Engineer: The target is a DUF192 domain-containing protein from Alteromonadaceae.
Target sequence: MLRLLSLVFLVWVTTACTSVQADVVFGKARVKIGTLPDIFRVEFAHNDQQRAQGLMYRDELCPNCGMLFDFAESRIVAMWMKNTRVALDVAYFSEAGIISDIKTMAPYSLQPHPSSTEVRYALEMPAGWFAKNAVTVGQNIKIISAQKVKFR
Starting antibody Fv, VH and VL: VH: EVQLVESGGGLVQPKGSLKLSCAASGFTFSLRTMNWVRQAPGKGLEWVARIQDKSNNSATYYADSVKDRFTISRDDSQSMLYLQMNNLKTEDTAMYYCVRDLNGVANPPSYGVFQYWGQGTLVTVSA VL: DIQMTQSTSSLSASLGDRVTISCRASQDVGYGLNWYQQKPDGTVKVLIYYANNLLSGVPSRFSGSGSGTDYSLTISNLEQEDIATYFCQQGYELPSTFGGGTKLEIK

The two are predicted to dock like this:
């Protein structure tokens, strides 16, 4: 009796399998940030699906890991922390690479953090990363290489 | 300078049809989400239709009041936005504004900060 | 659909006054609240986006506040050019919806 009810419940759970959404696959970018000697490897969001996903659902981010966002042309951009478990800071920068804003973003917050001017790019890093590395507004971020992903 | 210039408004009888146009300049049109917003005489603003940018497959959305009667479309090569209005009703009488969206939020899509507005074109539906 | 309510449809104030216009959403709109100015000639422009961000070129006497369901637009030091109708709008979900407007007149 109880085992038959458990089997019916298990079948209901397994037959409730809906289509599995494909995982978002990000490109790769290499960036030079300010006067730092290092080249940083970051994930690259270059289409709407990638930008919408961002760093959502990540349990942790390595100390020098992050994500570069390309909005294709200059515009007012904004980041949210919806479904984003890790704390992040964002640097907004122009096509010429000049940082115009650095914003602190709390995990899970639905508050948008818009750029103060039109920018083409955003770089998200772990919270405090820019301050720890003395990266400030007016400094430059140079994109050394950016590898897009073809997604079917 | 961003410019949006609507045209094609006029007087039309109920059940008639009309096509509105909006000529856009000063930005890369194919990268921007566009909307139509209307205002009936002496009334407030009402969102009518939305068409997303090319990278979002130009997906279309409509207010329930116009669904199946109105069709929003775009010609990215000519930087033109259109609104085909069929089976017009007296309650469709309004000033119709061409509107460009901000569309820069990276996480779940924003459904409109209406950044730039045209001057409007008047549609009058009366017997 | 999310209903947007501006409880004051008309407001009179003197030059130099501080004026506050309220907007209430029927449900949480997650800072997806924007403010628009419509001049008497019918021209419309956005003043405030995402509840409290001032658009470039908008005078600093305009400010926005609020979250969740309750939002406000404040105009400090009212000027003659501020004669207009002010609309709130939610862009959180479709259909995007506007408040009924608040017409501001100078005494």
């Amino acid at each position: 009796m109880l085992r038959l009810l458990s089997l019916v419940f298990l079948v209901w759970v397994t037959t409730a399998c809906t289509s599995v959404q494909a995982d978002v696959v990000f490109g790769k970018a290499r960036v030079k940030i300010g006067t730092l000697p290092d080249i940083f490897r970051v994930e690259f969001a270059h289409n709407d699906q990638q930008r919408a996903q961002g760093l959502m659902y990540r349990d942790e981010l390595c100390p020098n890991c992050g994500m570069l966002f390309d909005f294709a042309e200059s515009r007012i951009v904004a980041m949210w922390m919806k479904n984003t478990r890790v704390a992040l800071d964002v640097a907004y920068f122009s096509e010429a690479g000049i940082i115009s804003d650095i914003k602190t973003m709390a995990p899970y917050s639905l508050q948008p953090h818009p750029s103060s001017t039109e920018v083409r790019y955003a770089l998200e890093m772990p919270a405090g990363w820019f301050a720890k590395n003395a990266v400030t507004v007016g400094q430059n971020i140079k994109i050394i290489s950016a590898q897009k992903v073809k997604f079917r | 300078e961003v410019q949006l210039v609507e045209s094609g408004g006029g007087l039309v009888q109920p059940k008639g049809s009309l096509k509105l146009s909006c000529a856009a300049s000063g930005f890369t049109f194919s990268l921007r989400t566009m909307n139509w917003v209307r205002q009936a005489p002496g009334k407030g603003l009402e969102w009518v239709a939305r068409i997303q940018d090319k990278s979002n497959n130009s997906a279309t959305y409509y207010a329930d009041s116009v669904k199946d009667r109105f069709t929003i479309s775009r010609d990215d090569s000519q930087s033109m936005l259109y609104l085909q209005m069929n089976n017009l009703k007296t309650e469709d009488t309004a000033m119709y504004y061409c509107v460009r969206d901000l569309n820069g939020v990276a996480n779940p899509p924003s459904y409109g900060v209406f950044q730039y507005w045209g001057q409007g074109t008047l549609v009058t539906v009366s017997a | 659909d999310i209903q947007m309510t501006q409880s004051t449809s008309s407001l009179s104030a003197s030059l130099g006054d501080r004026v506050t216009i309220s907007c209430r959403a029927s449900q949480d709109v997650g800072y997806g609240l924007n403010w628009y100015q419509q001049k008497p000639d019918g021209t419309v422009k956005v003043l405030i986006y995402y509840a409290n961000n001032l658009l470039s070129g908008v005078p600093s006497r305009f400010s926005g506040s609020g979250s969740g369901t309750d939002y406000s637009l404040t105009i400090s030091n009212l000027e003659q050019e501020d004669i207009a109708t002010y609309f709130c709008q939610q862009g959180y979900e479709l259909p995007s919806t506007f408040g009924g407007g608040t017409k501001l007149e100078i005494k």
Everything said here about structure or binding comes from computed models, not from measurement.

Engineer: Residues are numbered sequentially along each chain; H: and L: mark the binder's chains, and residues without a prefix are the target's. The first variant carries H:D53->V and H:N56->M in CDR-H2, and H:A106->D in CDR-H3. How does it fare?

Analyst: It is disfavored by the calculation, so the starting design remains the template. There, H:A106 packs against R51, F69, F71 and M79, and its backbone pairs with A52 and A78. H:D106 keeps only the packing on F71. A charged side chain probably suits this largely nonpolar patch poorly. H:M56 packs on D48 where H:N56 hydrogen-bonds to it, while H:V53 makes no steady contact, which removes a like-charge approach to D48. The three effects can't be separated.

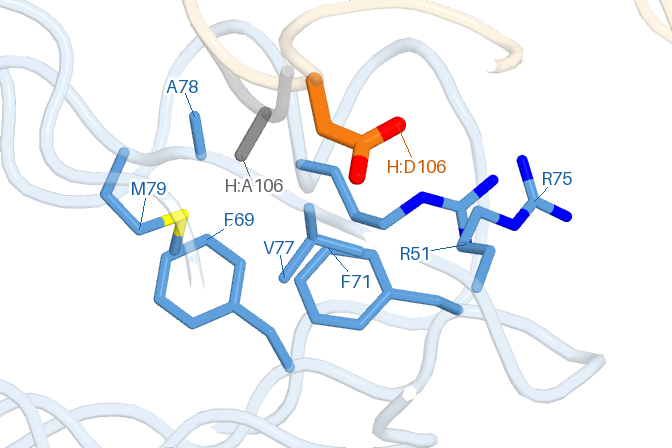
Close-up of H:A106->D, with the old side chain gray, the new one orange, and target residues including R51, F69, F71 and M79 blue. In every panel, a dashed line is a polar contact in that particular model; the text counts only contacts that most of the models share.

Engineer: The next variant combines H:R32->W in CDR-H1, H:N56->K in CDR-H2 and H:V105->L in CDR-H3. What is its predicted effect?

Analyst: Strongly positive, and this variant becomes the template. H:K56 forms a salt bridge with D48, where H:N56 has a hydrogen bond; opposite charges likely help here. H:W32 gives up the arginine's salt bridge with E73 but keeps a hydrogen bond to it, and still packs on R75 without placing a like charge beside it. H:L105 packs on R51 and F71, whereas H:V105 only grazes A78. No single substitution can take the credit.

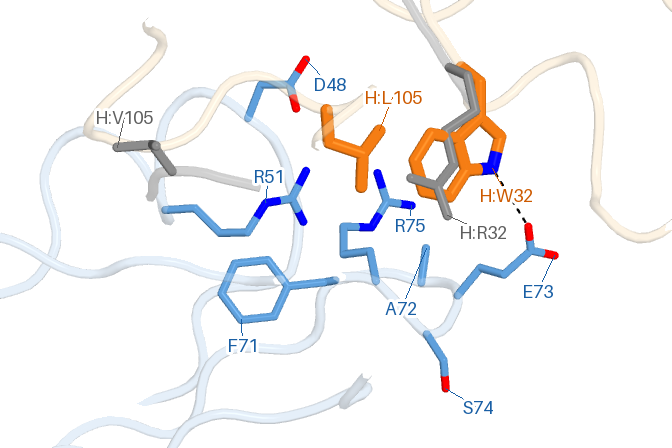
Close-up of H:R32->W and H:V105->L, with target residues including R51, F71, E73 and R75.

Engineer: Now H:K56->S, H:L105->V and H:A106->P go in together. Does the calculation favor them?

Analyst: No, it disfavors them by a wide margin, and the template stays. H:S56 has no charge with which to keep the salt bridge to D48, a plausible part of the cost. H:V105 touches R51 and F71 only lightly, where H:L105 packs on both. H:P106 does gain packing on R51, F71 and M79, and H:P108 reaches P112, but these gains don't rescue the combination.

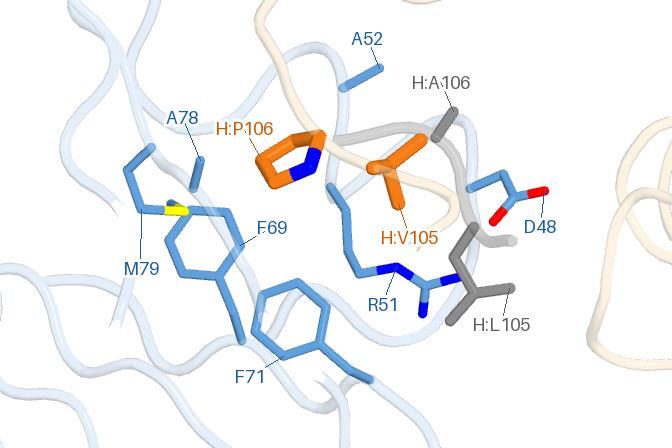
Close-up of H:A106->P and H:L105->V, the old binder laid onto the new pose, with target residues including R51, F71 and M79.

Engineer: The following variant has H:N107->G in CDR-H3 and L:L55->M in CDR-L2. What happens?

Analyst: The predicted effect is positive, and the template now includes both substitutions. H:N107 has only a light contact with R51; H:G107 instead pairs backbone to backbone with A78. Nearby, H:A106 gains packing on M79 and H:P108 on P112, though L:Y31 loses its packing on L110. L:M55 touches I76 as lightly as L:L55 does. The added CDR-H3 contacts may explain the gain, but nothing isolates either substitution.

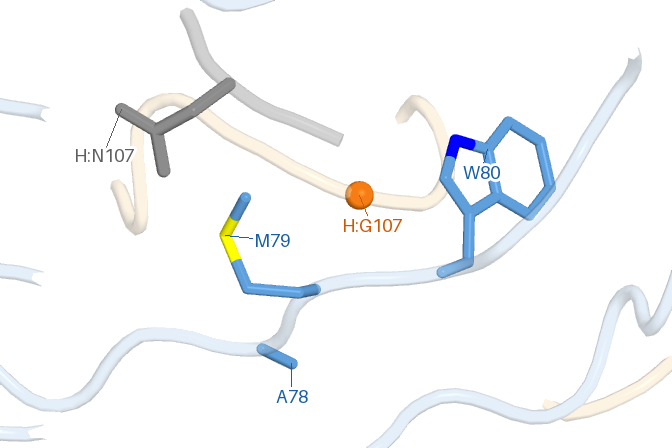
Close-up of H:N107->G, the old binder laid onto the new pose, with target residues A78, M79 and W80.

Engineer: What about H:S58->Y in CDR-H2 with H:A106->L and H:G107->R in CDR-H3?

Analyst: This set is heavily disfavored, so the template holds. H:L106 packs on V77 and A78 instead of F71 and M79. H:R107 keeps the backbone pairing with A78, and its side chain adds a hydrogen bond to the backbone of R51 and packing on M79 and W80. Elsewhere, H:N103 loses its backbone hydrogen bond to R75, and L:Y50 its packing on A78. The larger side chains may disturb the loop's fit. H:58 has no steady contact before or after.

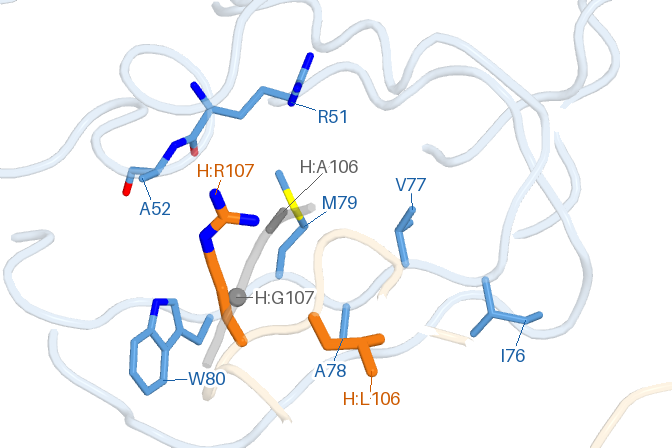
Close-up of H:G107->R and H:A106->L, with target residues including R51, V77, A78 and W80.

Engineer: Next come H:P109->L in CDR-H3, L:Y31->V in CDR-L1 and L:N53->D in CDR-L2.

Analyst: The predicted effect is strongly negative; the template is unchanged. In it, H:P109 packs on W80, L:Y31 on Q111 and P112, and L:N53 on P114. For the variant, the model doesn't settle on a dependable placement, so there are no new contacts to compare. Valine does lack tyrosine's aromatic ring, which may matter at L:31, but the cause remains open.

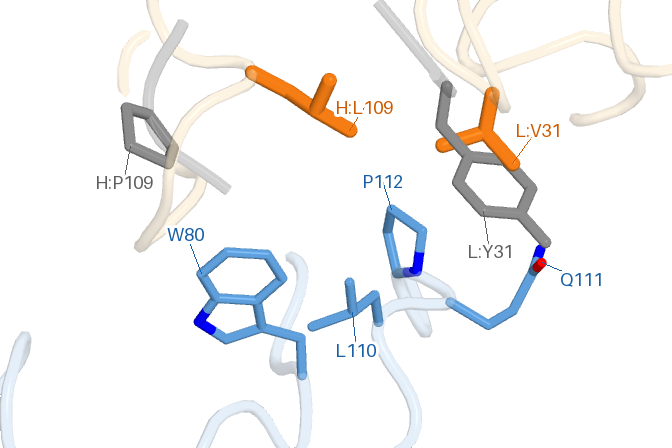
Close-up of L:Y31->V and H:P109->L, with target residues W80, L110, Q111 and P112.

Engineer: Suppose H:W32->D is paired with L:Y31->L.

Analyst: That pair is disfavored by a large margin, and the template stands. H:W32 hydrogen-bonds to E73 and packs on R75; H:D32 has a salt bridge with R75 instead. L:L31 only skims Q111, where L:Y31 packs on Q111 and P112. The model also loses the H:K56 salt bridge with D48, the H:G107 pairing with A78 and the L:N53 packing on P114. Losing two aromatic side chains probably costs more than one new salt bridge returns.

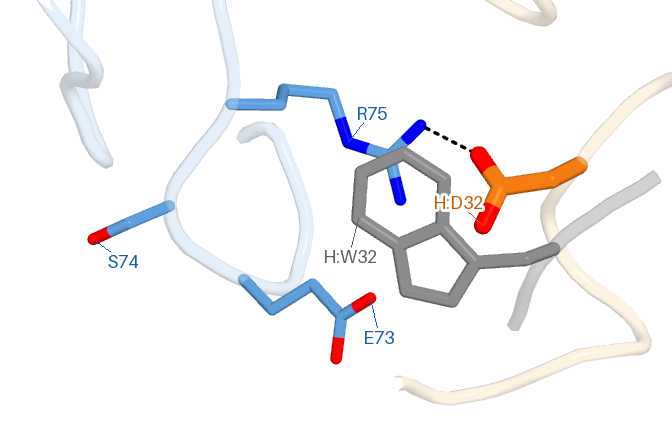
Close-up of H:W32->D, with target residues E73, S74 and R75.

Engineer: Two CDR-H3 substitutions follow: H:N103->Q and H:A106->P.

Analyst: They are disfavored, though less severely, and are not carried forward. H:Q103 loses the backbone hydrogen bond that H:N103 makes to R75. H:P106 keeps packing on F71 and M79, adds R51, and gains a backbone hydrogen bond to W80. Meanwhile H:L105 gives up its packing on R51, F71 and R75. That lost nonpolar contact is a likely cost, despite the gains at 106.

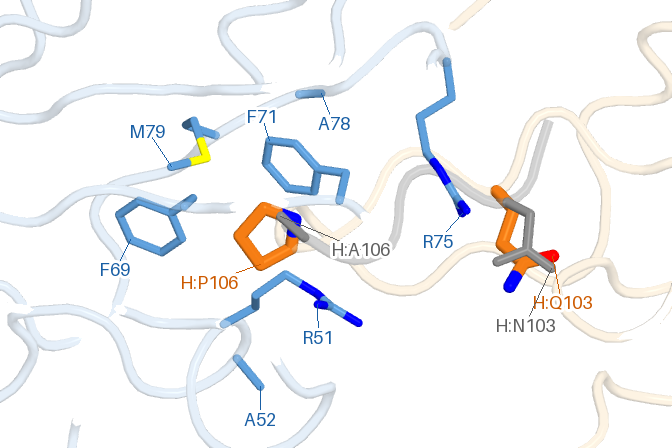
Close-up of H:A106->P and H:N103->Q, with target residues including R51, F71, R75 and M79.

Engineer: How does the template respond to H:S55->R in CDR-H2, plus H:L105->F and H:Y116->R in CDR-H3?

Analyst: The calculation strongly disfavors the result, leaving the template as it is. H:R55 turns a hydrogen bond to D48 into a salt bridge, but also brings its positive charge near R51 and R75, a probable penalty. H:F105 packs on V77 and A78 rather than R51, F71 and R75. H:R116 has no steady contact, so the hydrogen bond from H:Y116 to E118 is gone.

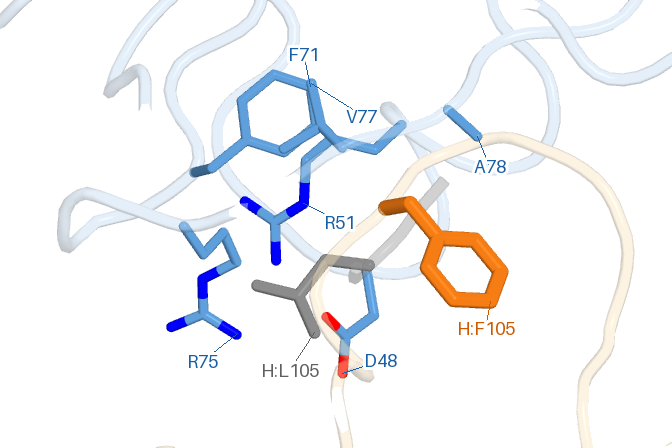
Close-up of H:L105->F, with target residues including R51, F71, V77 and A78.

Engineer: The next set is H:D53->E in CDR-H2, with H:L102->I and H:A106->V in CDR-H3.

Analyst: This variant is favored and becomes the template. H:V106 keeps the alanine's packing on F71 and M79 and adds R51; its somewhat larger nonpolar side chain plausibly fills the patch better. H:I102 still packs on I76, and residue H:53 has no steady contact in either form. H:Q115 gains a hydrogen bond to E118. The contacts point toward H:106, but no variant tests it alone.

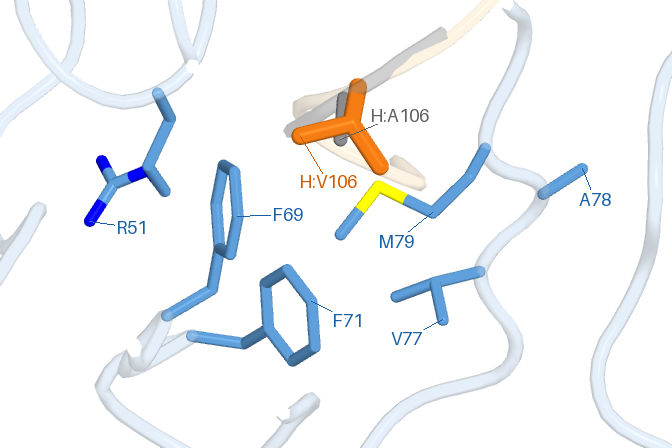
Close-up of H:A106->V, with target residues including R51, F71, A78 and M79.

Engineer: Now H:P108->A and H:Y116->L in CDR-H3 are joined by L:Y50->F in CDR-L2.

Analyst: The predicted effect is strongly negative, and the template remains. H:A108 keeps its packing on W80 but loses P112, and neighboring H:P109 loses W80. H:L116 cannot make the tyrosine's hydrogen bond to E118, a likely cost. H:L105 shifts from F71 and R75 toward A78 and P112. L:F50 packs on A78 and P112 just as L:Y50 does, so its contacts explain nothing.

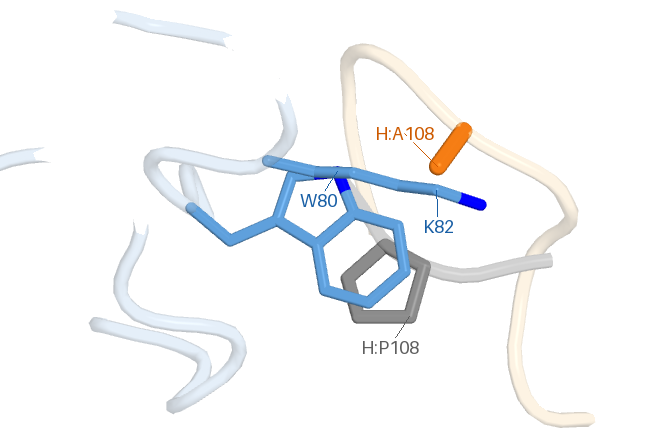
Close-up of H:P108->A, the old binder laid onto the new pose, with target residues W80 and K82.

Engineer: And H:N103->D with H:G107->A in CDR-H3, plus L:Y49->N in the light-chain framework?

Analyst: Heavily disfavored; none of the three is kept. L:Y49 packs on I76 and P114 and hydrogen-bonds to the backbone of S115. L:N49, smaller and not aromatic, only brushes I76, which probably hurts. H:D103 loses the backbone hydrogen bond to R75. H:A107 preserves the pairing with A78 and even gains packing on W80, while H:V106 loses R51.

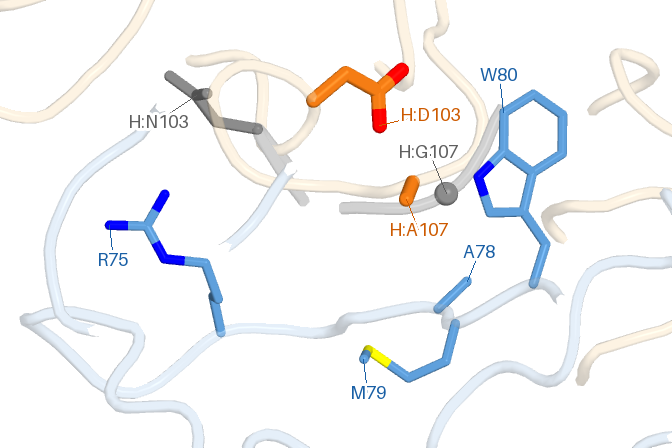
Close-up of H:G107->A and H:N103->D, with target residues R75, A78, M79 and W80.

Engineer: Consider three acidic substitutions: H:W32->D in CDR-H1, with H:R100->E and H:N103->D in CDR-H3.

Analyst: They are strongly disfavored together, and the template persists. In it, H:W32 packs on R75, H:N103 makes its backbone hydrogen bond to R75, and H:R100 lightly touches E118. The variant has no reliable modelled placement, so its contacts can't be read. Placing glutamate near E118 could add repulsion, but that is only an inference.

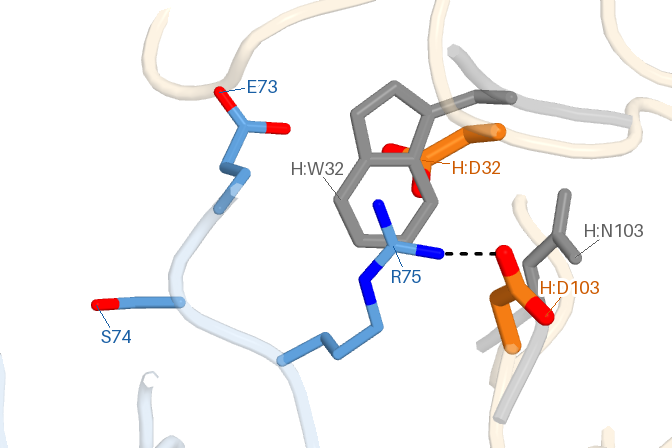
Close-up of H:W32->D and H:N103->D, with target residues E73, S74 and R75.

Engineer: What do H:F27->K in CDR-H1 and L:S56->N in CDR-L2 do?

Analyst: The calculation disfavors them by a large margin, so the template is kept. Yet the contacts hardly move: residue H:27 lightly touches E73 in both forms, with no salt bridge from the lysine, and L:N56 retains a light touch on T117 while losing one on S116. These contacts don't account for so large an effect.

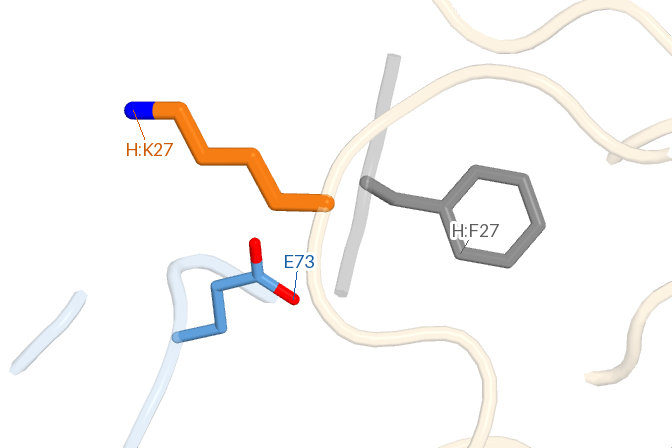
Close-up of H:F27->K, with target residue E73.

Engineer: The next variant brings H:V106->L and H:Y116->W in CDR-H3, along with L:Y50->F in CDR-L2.

Analyst: Its predicted effect is negative, and the template does not change. H:L106 keeps every packing contact of the valine and adds F69. At the edge, however, H:W116 only grazes E118 in place of the tyrosine's hydrogen bond, and H:Q115 loses its own bond to E118. Those lost polar contacts may outweigh the extra packing. L:F50 again keeps the tyrosine's contacts.

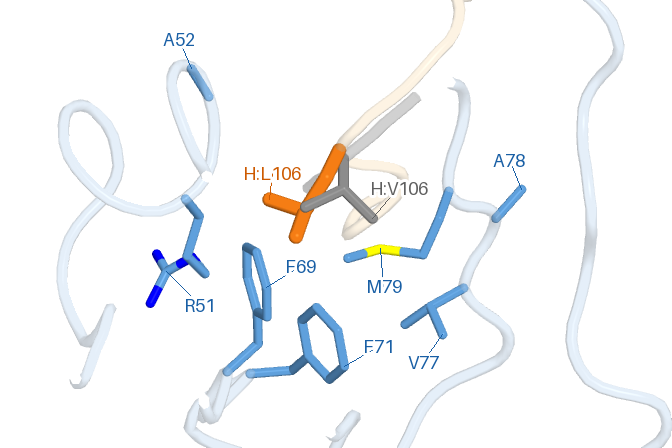
Close-up of H:V106->L, with target residues including R51, F69, F71 and M79.

Engineer: Then H:L31->M in CDR-H1, with H:N103->D and H:V106->K in CDR-H3.

Analyst: This is strongly disfavored, and the template stays put. H:K106 gains a salt bridge with E124 and packs on R51, F69 and M79, but loses F71. A charged group is probably a poor match for this mostly nonpolar patch. H:D103 loses the backbone hydrogen bond to R75, and H:M31 packs on A72 but no longer on E73.

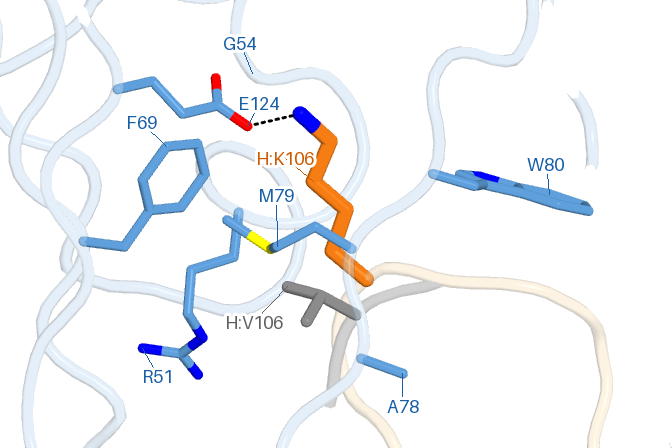
Close-up of H:V106->K, with target residues including R51, F69, M79 and E124.

Engineer: How about H:K56->R in CDR-H2 with H:N103->K in CDR-H3?

Analyst: The pair is disfavored, and neither substitution enters the template. H:R56 keeps the salt bridge with D48 but loses the lysine's packing on it. H:K103 retains the backbone hydrogen bond to R75, and L:Y31 loses its packing on Q111. These modest changes explain the result only in part.

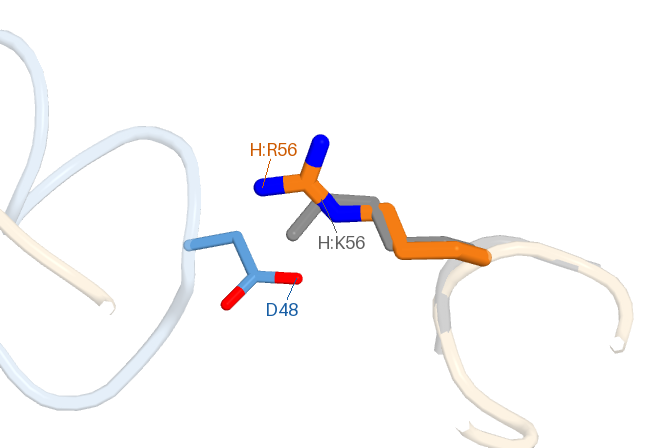
Close-up of H:K56->R, with target residue D48.

Engineer: Which design is the overall best, and how does it compare with the start?

Analyst: It is the variant that introduced H:E53, H:I102 and H:V106, built on the earlier H:W32, H:K56, H:L105, H:G107 and L:M55. The calculation favors it over the starting design by a large margin, with a confidently modelled interface.
Final design, VH and VL: VH: EVQLVESGGGLVQPKGSLKLSCAASGFTFSLWTMNWVRQAPGKGLEWVARIQEKSKNSATYYADSVKDRFTISRDDSQSMLYLQMNNLKTEDTAMYYCVRDINGLVGPPSYGVFQYWGQGTLVTVSA VL: DIQMTQSTSSLSASLGDRVTISCRASQDVGYGLNWYQQKPDGTVKVLIYYANNLMSGVPSRFSGSGSGTDYSLTISNLEQEDIATYFCQQGYELPSTFGGGTKLEIK

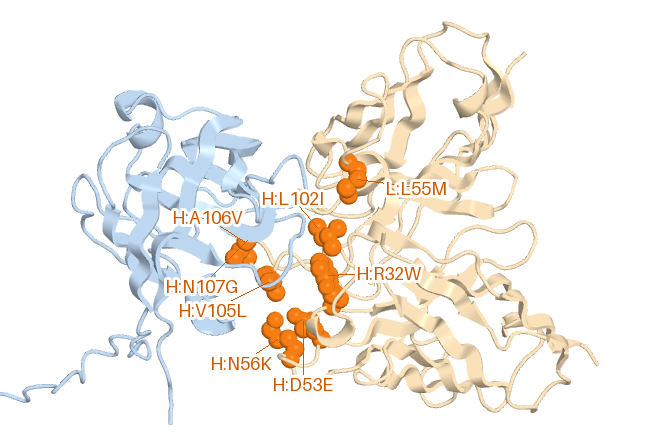
The whole final complex, with the target pale blue, the binder pale orange, and side chains that differ from the start shown as orange spheres.

Engineer: What does this target want from a binder?

Analyst: The predictions favor a nonpolar CDR-H3 center with polar and charged contacts around it. At H:106, valine fits the patch formed by R51, F71 and M79; variants with aspartate, lysine, proline or leucine there all fare worse, always alongside other substitutions. H:105 favors leucine over valine or phenylalanine, and H:107 favors glycine. H:P108 and H:P109 are best left to pack around W80 and P112.

Around that center, H:56 wants a positive charge facing D48, with lysine the preferred form so far. H:32 favors tryptophan beside R75, and both variants with aspartate there fare far worse. H:N103 is worth keeping: glutamine, aspartate and lysine all appear in disfavored variants, even though lysine preserves the backbone bond. H:Y116 suits E118 through its hydrogen bond, which arginine, leucine and tryptophan all fail to keep.

On the light chain, the predictions favor keeping tyrosine at L:31, L:49 and L:50, though the case at L:50 is weak because phenylalanine makes the same contacts. What to avoid is charge in the nonpolar patch, extra positive charge near R51 and R75, and the loss of aromatic side chains at the rim. Since every variant combines substitutions, these are leanings for each position, not isolated effects.